Shaping a minibinder against SH3 domain-containing protein 3

The target is SH3 domain-containing protein 3 from flowering plants, and the sequence used may represent a single domain of it. The binding site is a largely helical surface.

Target sequence: MDALRKQASKLREQVAKQQQAVIKQFGGTGYESSDVMVIDEVEMQRHQQLEKLYRSTRAGKDFQKDIVKAGEAFTAIGYKQIETGTKLSEDCCRYGAENINDNILARAASIYGDGLKNIAKEQEDLNKLLSSQILDPLRAMVTGAPLEDARHLAQRYSRMRHEAETQATEVSRRQARLREAPNPENAARLNVAEAKMKELKANMAVLGKEAAAALAAVEAQQQRLSFQRLVAMVSSL

Starting binder, a miniprotein of 75 residues: SKLTLEELAEIFEVLALIYPGSDEELEEFRRLFDEAETREEKVKRIRSIMNDMDYDDLSPFAKEFFNEVWDELDR

Computed backbone of the complex, before any changes:
Amino acid sequence: MDALRKQASKLREQVAKQQQAVIKQFGGTGYESSDVMVIDEVEMQRHQQLEKLYRSTRAGKDFQKDIVKAGEAFTAIGYKQIETGTKLSEDCCRYGAENINDNILARAASIYGDGLKNIAKEQEDLNKLLSSQILDPLRAMVTGAPLEDARHLAQRYSRMRHEAETQATEVSRRQARLREAPNPENAARLNVAEAKMKELKANMAVLGKEAAAALAAVEAQQQRLSFQRLVAMVSSL
Amino acid sequence: SKLTLEELAEIFEVLALIYPGSDEELEEFRRLFDEAETREEKVKRIRSIMNDMDYDDLSPFAKEFFNEVWDELDR
């Protein structure tokens, strides 16, 4: 926890400096993104693949959230219509009951009030159907473990890629040191650094493949579910 | 060794400072974090907002913070 608070303090200070710089100066950022260094073609292609899948699954989630938001607004209007229709039904039925016999309006009001009860019942059934068949499955996917787990794998890959970039710098440093002072100790330290780099690359390959497969599976599930639920919604209206 | 609810709130507030999305998106993460009452649920919310950020776009200090948070949460 102490290391975490130390990093948090550094980050808060950096953010405060960036805000102060923007106030005093308009334009530019105070830092650079880390460069991609010592990445072979295979890892470049994997990184690009994961970036595309991350964006696609984010767009898929955002679309499902938009459908849910619109559907919730639709059902809220529906319940307001049920409320006002029920009030009118009650008023009509009361007039009919209180002004019976020889009054044509009283008989008509009783019939109309009963009809409004049936309409309110059908509207309520539609709202329940929309919520259970359309909105609940989409909400479940938006917050579901498959997307969270897939994104976690992709972030673990990104962390490991950053470690590999740092280790590539260490390998370069050890190579330079061996050139300046050739001896068995410096050669051994270079060999250790190179072995760690080889291990990181092997682990990245495994993790990258796993992350890509998980995100692709989520992408397919998102597209399939969203299509099915939109079709079901049109069919129910 | 497990993080307290107060320590988890400290972590969340730092993540909120660096969150790149809209104010509306951030407020949803905050609402869900505030609604979570157990340590396990708050950890889930911290992982969720972290997963909504691209590690490769983080500043060096933010990357270090993510790494430390992951190490603490995995203990």
């Amino acid at each position: 926890m102490d290391a975490l608070r130390k990093q948090a303090s550094k980050l808060r200070e950096q953010v405060a400096k960036q805000q102060q710089a923007v106030i005093k100066q308009f334009g530019g950022t105070g830092y650079e993104s880390s460069d991609v260094m010592v990445i072979d073609e295979v890892e470049m292609q994997r990184h690009q693949q994961l970036e595309k899948l991350y964006r696609s699954t984010r767009a898929g989630k955002d679309f499902q959230k938009d459908i849910v938001k619109a559907g919730e607004a639709f059902t809220a209007i529906g319940y307001k219509q049920i409320e006002t229709g029920t009030k009118l039904s009650e008023d009509c039925c009361r007039y009919g009951a209180e002004n019976i016999n020889d009054n044509i309006l009283a008989r008509a009001a009783s019939i109309y009030g009963d009809g409004l009860k049936n309409i309110a019942k059908e509207q309520e059934d539609l709202n329940k159907l929309l919520s259970s068949q359309i909105l609940d499955p989409l909400r479940a996917m938006v917050t579901g473990a498959p997307l969270e787990d897939a994104r976690h794998l992709a972030q673990r890959y990104s962390r490991m890629r950053h470690e590999a970039e740092t280790q590539a710098t260490e390998v370069s440093r050890r190579q330079a040191r061996l050139r300046e002072a050739p001896n068995p100790e410096n050669a051994a330290r270079l060999n250790v650094a190179e072995a760690k780099m080889k291990e990181l690359k092997a682990n990245m390959a495994v993790l990258g493949k796993e992350a890509a497969a998980a995100l692709a599976a989520v992408e397919a599930q998102q597209q399939r579910l969203s299509f099915q639920r939109l079709v079901a919604m049109v069919s129910s209206l | 060794s497990k993080l307290t609810l107060e320590e988890l709130a400290e972590i969340f507030e730092v993540l909120a400072l660096i969150y790149p999305g809209s104010d509306e998106e951030l407020e949803e993460f905050r609402r869900l974090f505030d609604e979570a009452e157990t340590r396990e649920e708050k950890v889930k919310r911290i992982r969720s907002i972290m997963n909504d950020m691209d590690y490769d776009d983080l500043s060096p200090f933010a990357k270090e913070f993510f790494n430390e948070v992951w190490d603490e949460l995995d203990r």

One part of the site, near the target's N terminus, offers the hydrophobic M1, L4, A8 and L11 beside R5. The other is polar and charged, and includes target E51, Y54, R58 and a stretch from E148 to H162. All structures and binding outcomes described here come from computation, not measurement. Each variant is built on and compared with the reference, the best design so far.

The first variant, F61D, leaves predicted affinity about the same. In the binder's fourth helix, F61 lies against target K10 and Q14. Aspartate instead hydrogen bonds to target Q7 and Q14 and touches L11, so polar contacts may compensate for the missing ring. The starting design remains the reference.

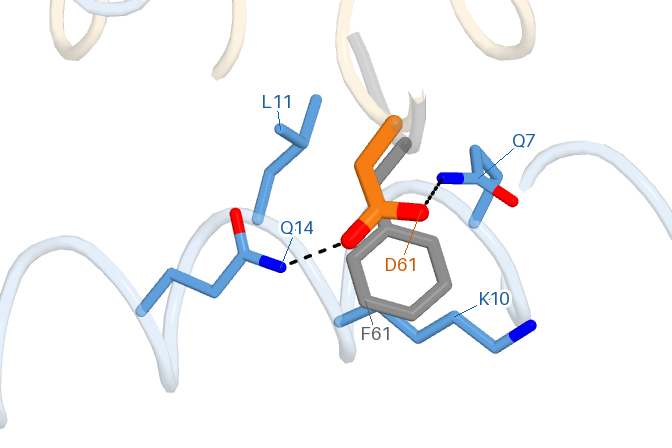
F61D beside target Q7, K10, L11 and Q14, with the old side chain gray, the new one orange and target residues blue. Each close-up shows one of several predicted models, with close polar atoms joined by dashes; the discussion ignores those that don't recur across predictions.

L17F, in the first helix, is expected to reduce affinity. The binder's leucine rests against target R12, whereas the variant yields no reliable model of the complex. A rigid ring may fit less easily here, but no contacts are available to confirm this.

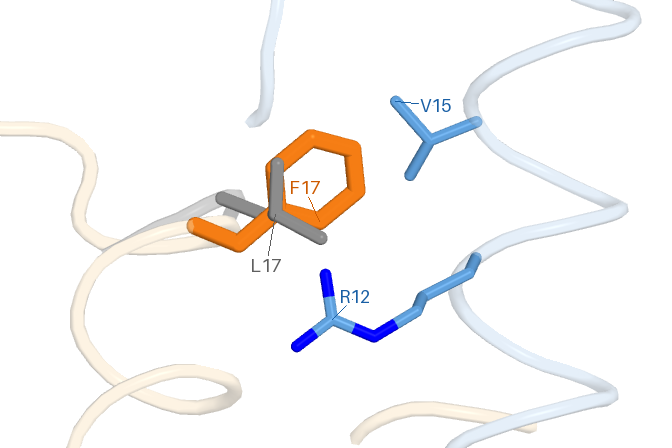
L17F with target R12 and V15.

When E10W is combined with D52F, predicted affinity falls. Binder E10 forms a salt bridge with target R5, and binder D52, in the third helix, pairs with target R58 and R151. The variant cannot be placed with confidence. Aromatic rings cannot form these salt bridges, so either replacement could be responsible.

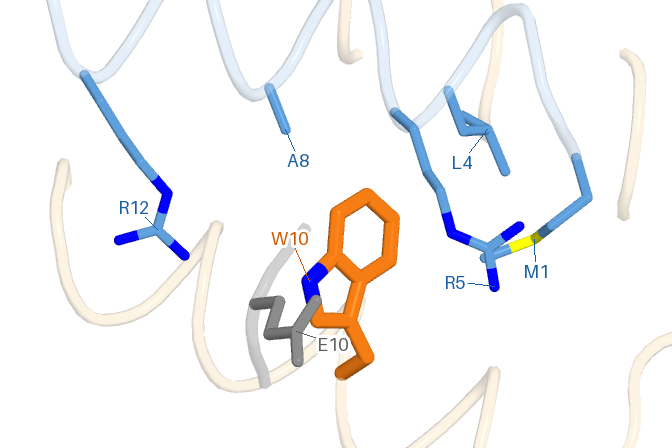
E10W with target M1, L4, R5, A8 and R12.

Pairing L17F with F61L has essentially no predicted effect, and the reference stands. Binder F17 now lies against target R12 and V15, while L61 keeps the contacts with target K10 and Q14 and adds L11. Phenylalanine can therefore be accommodated at position 17, although the contacts do not explain why it fares better in this company.

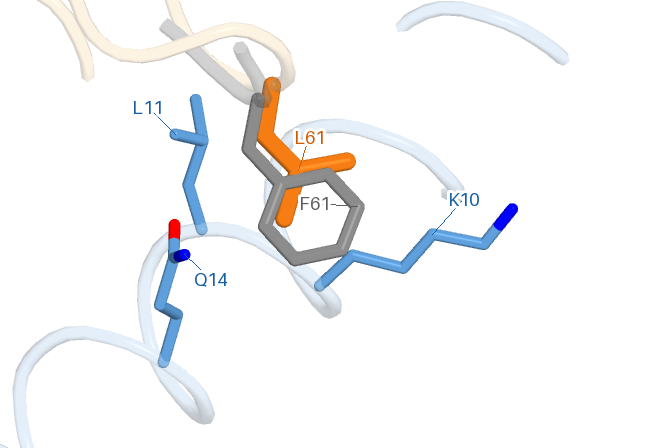
F61L with target K10, L11 and Q14.

The variant carrying M53Q and A62F is less likely to bind, by the model. Binder M53, in the loop after the third helix, hydrogen bonds to target Q155 through its backbone, and binder A62 touches target L11. No dependable complex emerges. Glutamine retains the backbone groups, so crowding by phenylalanine or a disturbed loop is a plausible cause.

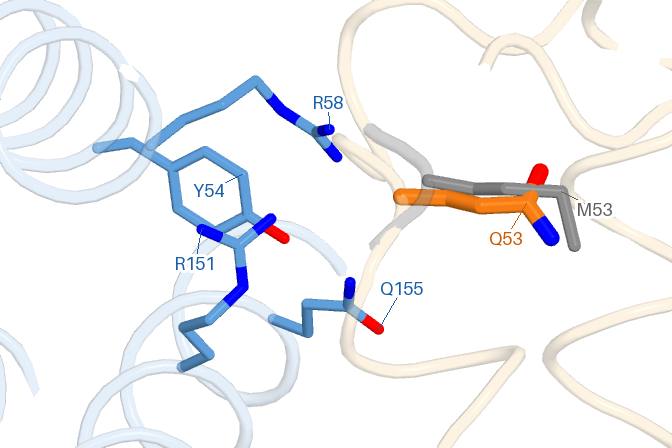
M53Q with target Y54, R58, R151 and Q155.

K63R is predicted to boost binding. Lysine at this position in the fourth helix only grazes target H162, but arginine settles against it, and binder D56 gains a hydrogen bond to the same histidine. The broad, flat guanidinium group probably suits the ring better than an amino group does. This variant becomes the reference.

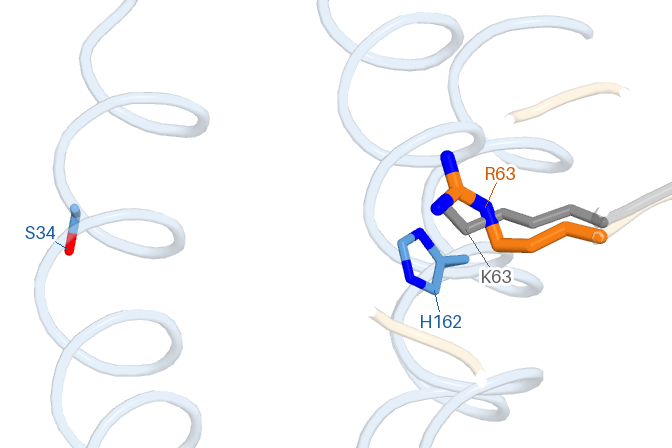
K63R with target S34 and H162.

For N51F together with D52N, the predicted effect is negative. At the end of the third helix, phenylalanine lies against target E148 and H152 but gives up the asparagine's hydrogen bonds to E148. Binder N52 still hydrogen bonds to target R151, yet the salt bridges to R58 and R151 disappear. Losing that charge may matter, though the two replacements cannot be separated.

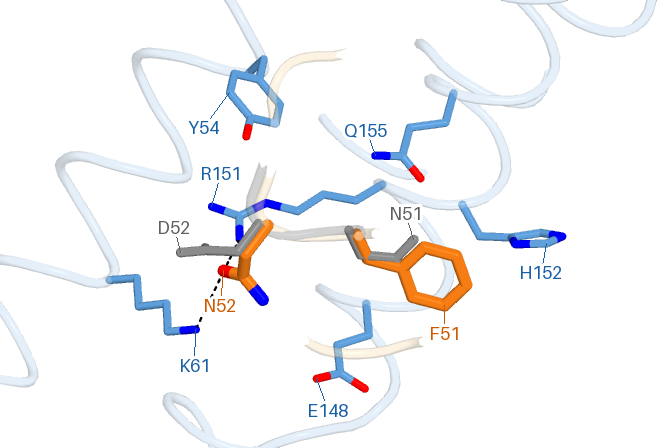
N51F and D52N with target Y54, K61, E148, R151, H152 and Q155, the earlier binder overlaid on the new pose.

With N51Q and R63L, predicted affinity falls sharply, and no trustworthy pose is found. Glutamine lengthens the amide that bonded to target E148, and leucine removes the guanidinium group that met target H162. Both contacts may be weakened at once.

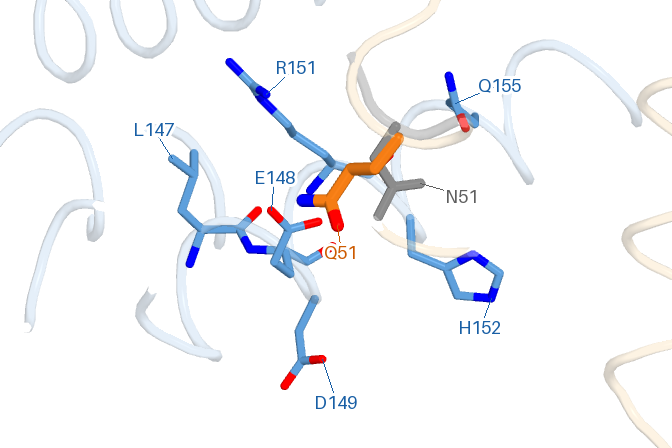
N51Q near target E148, R151, H152 and Q155, overlaid on the reference pose.

Y19W with R63K is expected to reduce affinity. Binder position 19, in a loop, scarcely reaches target R58 with either ring. The restored lysine still touches target H162, but binder Y55 no longer does, and the links from binder N51 to target E148 and from binder D52 to target R58 are lost. The result agrees with a preference for arginine at 63, although tryptophan may contribute.

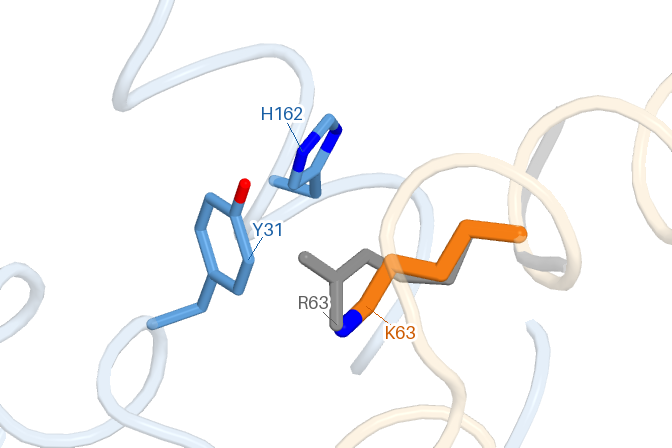
R63K with target Y31 and H162, the earlier binder overlaid on the new pose.

Combining Y55W and N67L is predicted to diminish binding. The binder's loop residue Y55 lies across target S158, R159 and H162, while N67, in the fourth helix, hydrogen bonds to R159. The variant's placement is uncertain. Leucine cannot make that bond, and tryptophan may be too large for the space.

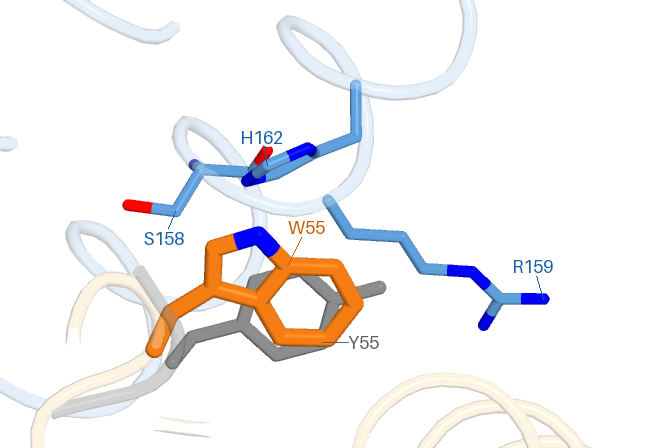
Y55W with target S158, R159 and H162, overlaid on the reference pose.

D54N leaves the binder about as likely to bind, by the model. In the binder's loop, aspartate sits near the like charge of target E51, whereas asparagine hydrogen bonds to E51 and touches target Y54. Other hydrogen bonds are lost, including that from binder D56 to target H47, which may offset the local gain. The replacement is not retained at this step.

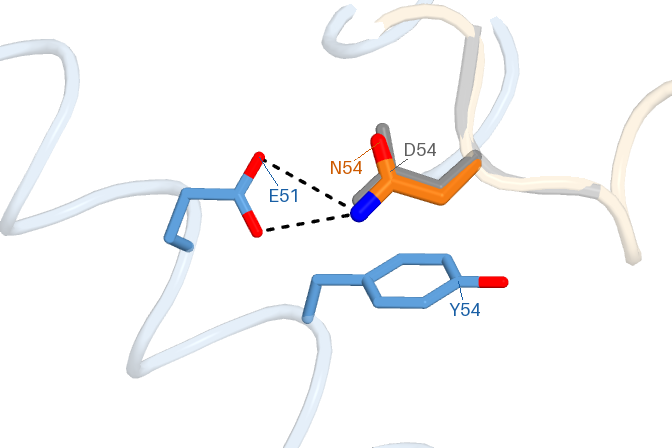
D54N with target E51 and Y54, the earlier binder overlaid on the new pose.

Predicted affinity falls with N67W and W70Q, and the model finds no convincing arrangement. In the reference, binder N67 bonds to target R159, and W70 covers target Q155 and R159. Moving the large ring one helical turn apparently fails to reproduce this combination of a polar bond and broad packing.

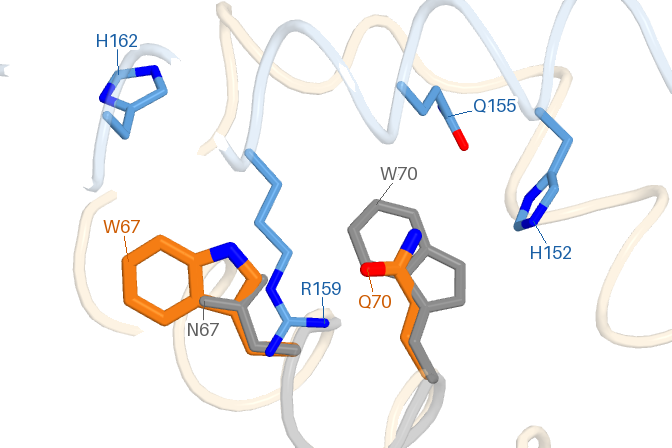
N67W and W70Q with target H152, Q155, R159 and H162, overlaid on the reference pose.

D54N together with D56N is expected to enhance affinity. Both binder aspartates lie near target E51, and both asparagines hydrogen bond to it. Binder N56 keeps a bond to target S158, though the aspartate's salt bridge to target R161 and bonds to H47 and H162 are lost. Since D54N alone changes little, D56N makes the difference, at least alongside N54. Relief of charge repulsion is the likely reason. Both replacements enter the reference.

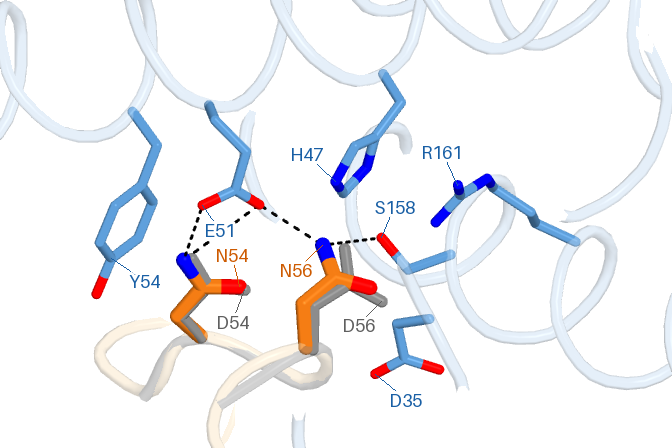
D54N and D56N with target H47, E51, Y54, S158 and R161, the earlier binder overlaid on the new pose.

With N51W and F65Y, predicted affinity rises. Tryptophan trades the asparagine's hydrogen bond to target E148 for packing against it, and still touches target H152. In the fourth helix, tyrosine keeps the contacts with target Q7, A8 and L11 and also reaches L4. Wider coverage of both parts of the site may explain the gain, but neither replacement can be credited alone. Both are carried forward.

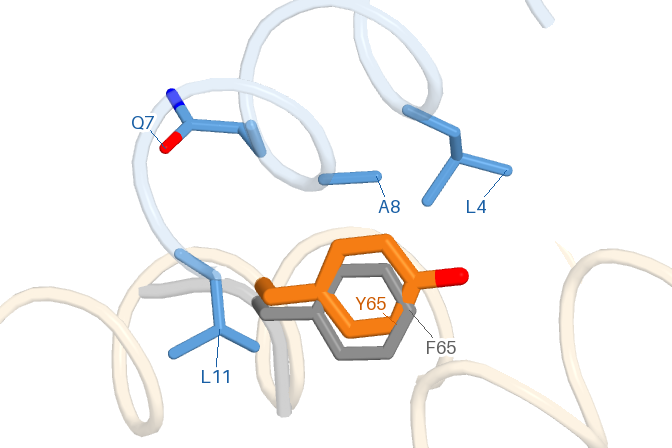
F65Y with target L4, Q7, A8 and L11.

W51N with F61E has a negative predicted effect. Asparagine recovers its bond to target E148 and touches R151, but leaves H152. Glutamate retains only target Q14 among the phenylalanine's partners, losing K10 and L11. Reduced packing is a reasonable explanation, although the earlier tolerance of aspartate at 61 argues against blaming negative charge alone.

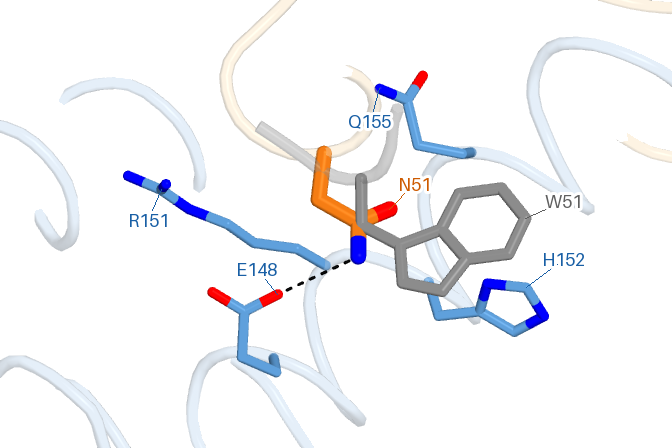
W51N with target E148, R151, H152 and Q155.

N56H and N67Y together make the binder much less likely to bind, by the model, and no pose is reliable. Binder N56 hydrogen bonds to target E51 and S158, and N67 to target R159. Both rings can form hydrogen bonds, but perhaps not with the geometry of the compact amides they replace.

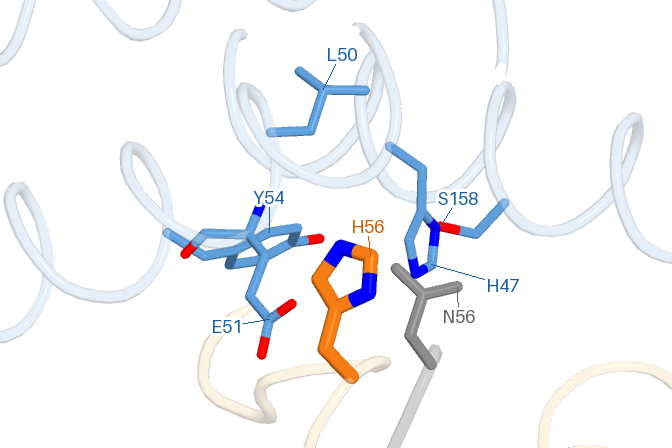
N56H with target H47, E51, Y54 and S158.

The pair N54I and Y65F is predicted to diminish binding greatly. Isoleucine cannot make the asparagine's bond to target E51, and its branched side chain may strain the loop. Phenylalanine removes the hydroxyl from the ring lying on target L4, Q7, A8 and L11. The complex is not confidently modelled, but earlier references carried F65, which casts more suspicion on isoleucine.

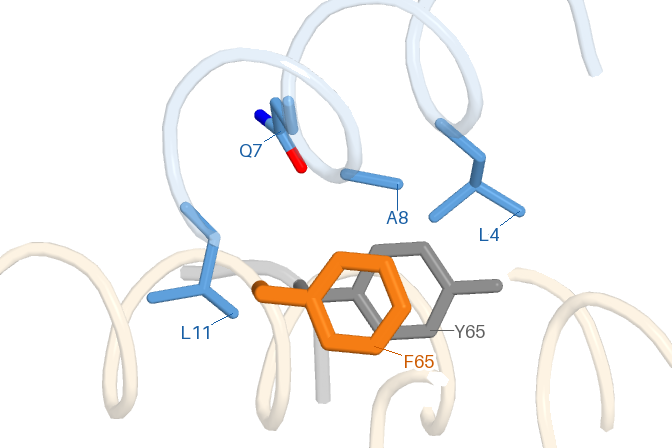
Y65F with target L4, Q7, A8 and L11.

W70A with L73A is expected to reduce affinity substantially. Binder W70 spreads over target Q155, R156 and R159, whereas alanine hardly reaches R159. Binder R63 also loses its bond to target H162, and N67 its packing on R159. Position 73 makes no stable target contact with either residue, so the missing tryptophan is the likelier cause, although leucine may support the binder's fold.

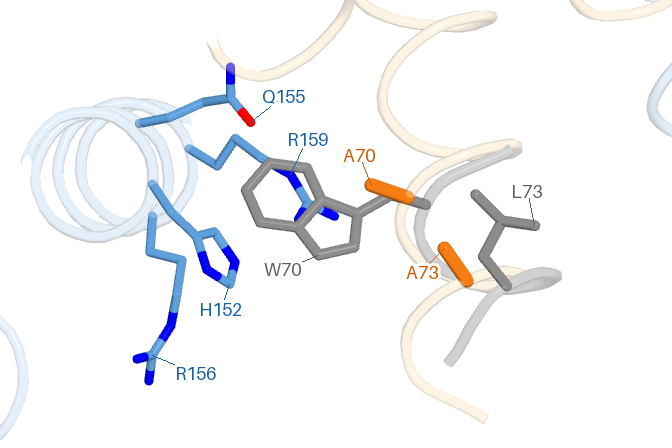
W70A and L73A with target H152, Q155, R156 and R159.

The best design overall carries N51W, D54N, D56N, K63R and F65Y. It is predicted to bind far better than the starting design, and its interface is modelled with confidence.

Final sequence: SKLTLEELAEIFEVLALIYPGSDEELEEFRRLFDEAETREEKVKRIRSIMWDMNYNDLSPFAREYFNEVWDELDR

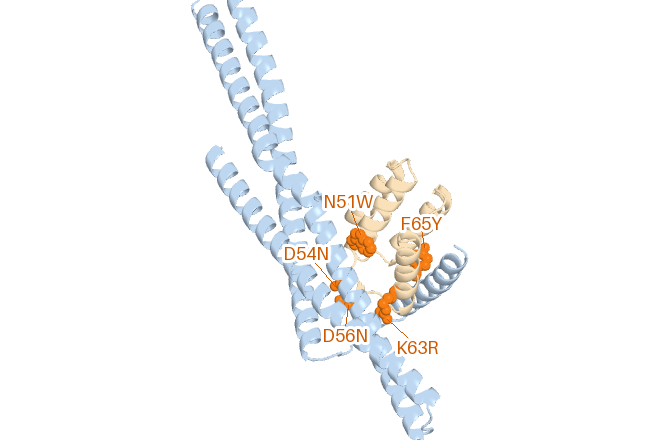
The final complex, with the target pale blue, the binder pale orange and side chains that differ from the start as orange spheres.

The predictions favor a binder that covers the target's N-terminal patch with hydrophobic and aromatic side chains. Binder I11, V14, I18, Y65 and V69 do this over target M1, L4, A8 and L11, while position 61 is more forgiving. Acidic residues suit the target's arginines: binder E7 and E10 face R5, E25 and D52 face R58, D52 also meets R151, and D71 meets R159.

Near target E51, the predictions instead favor neutral amides at both binder positions 54 and 56. Further along, they favor arginine at 63 against target H162, asparagine at 67 beside R159, and the rings of binder W51, Y55 and W70 across the stretch from target E148 to H162. They disfavor paired acids near target E51, removal of the charge at binder position 52, smaller residues at 70, and bulky replacements for the amides at 54, 56 and 67. Most of these cautions come from paired replacements, so the share belonging to each position remains uncertain.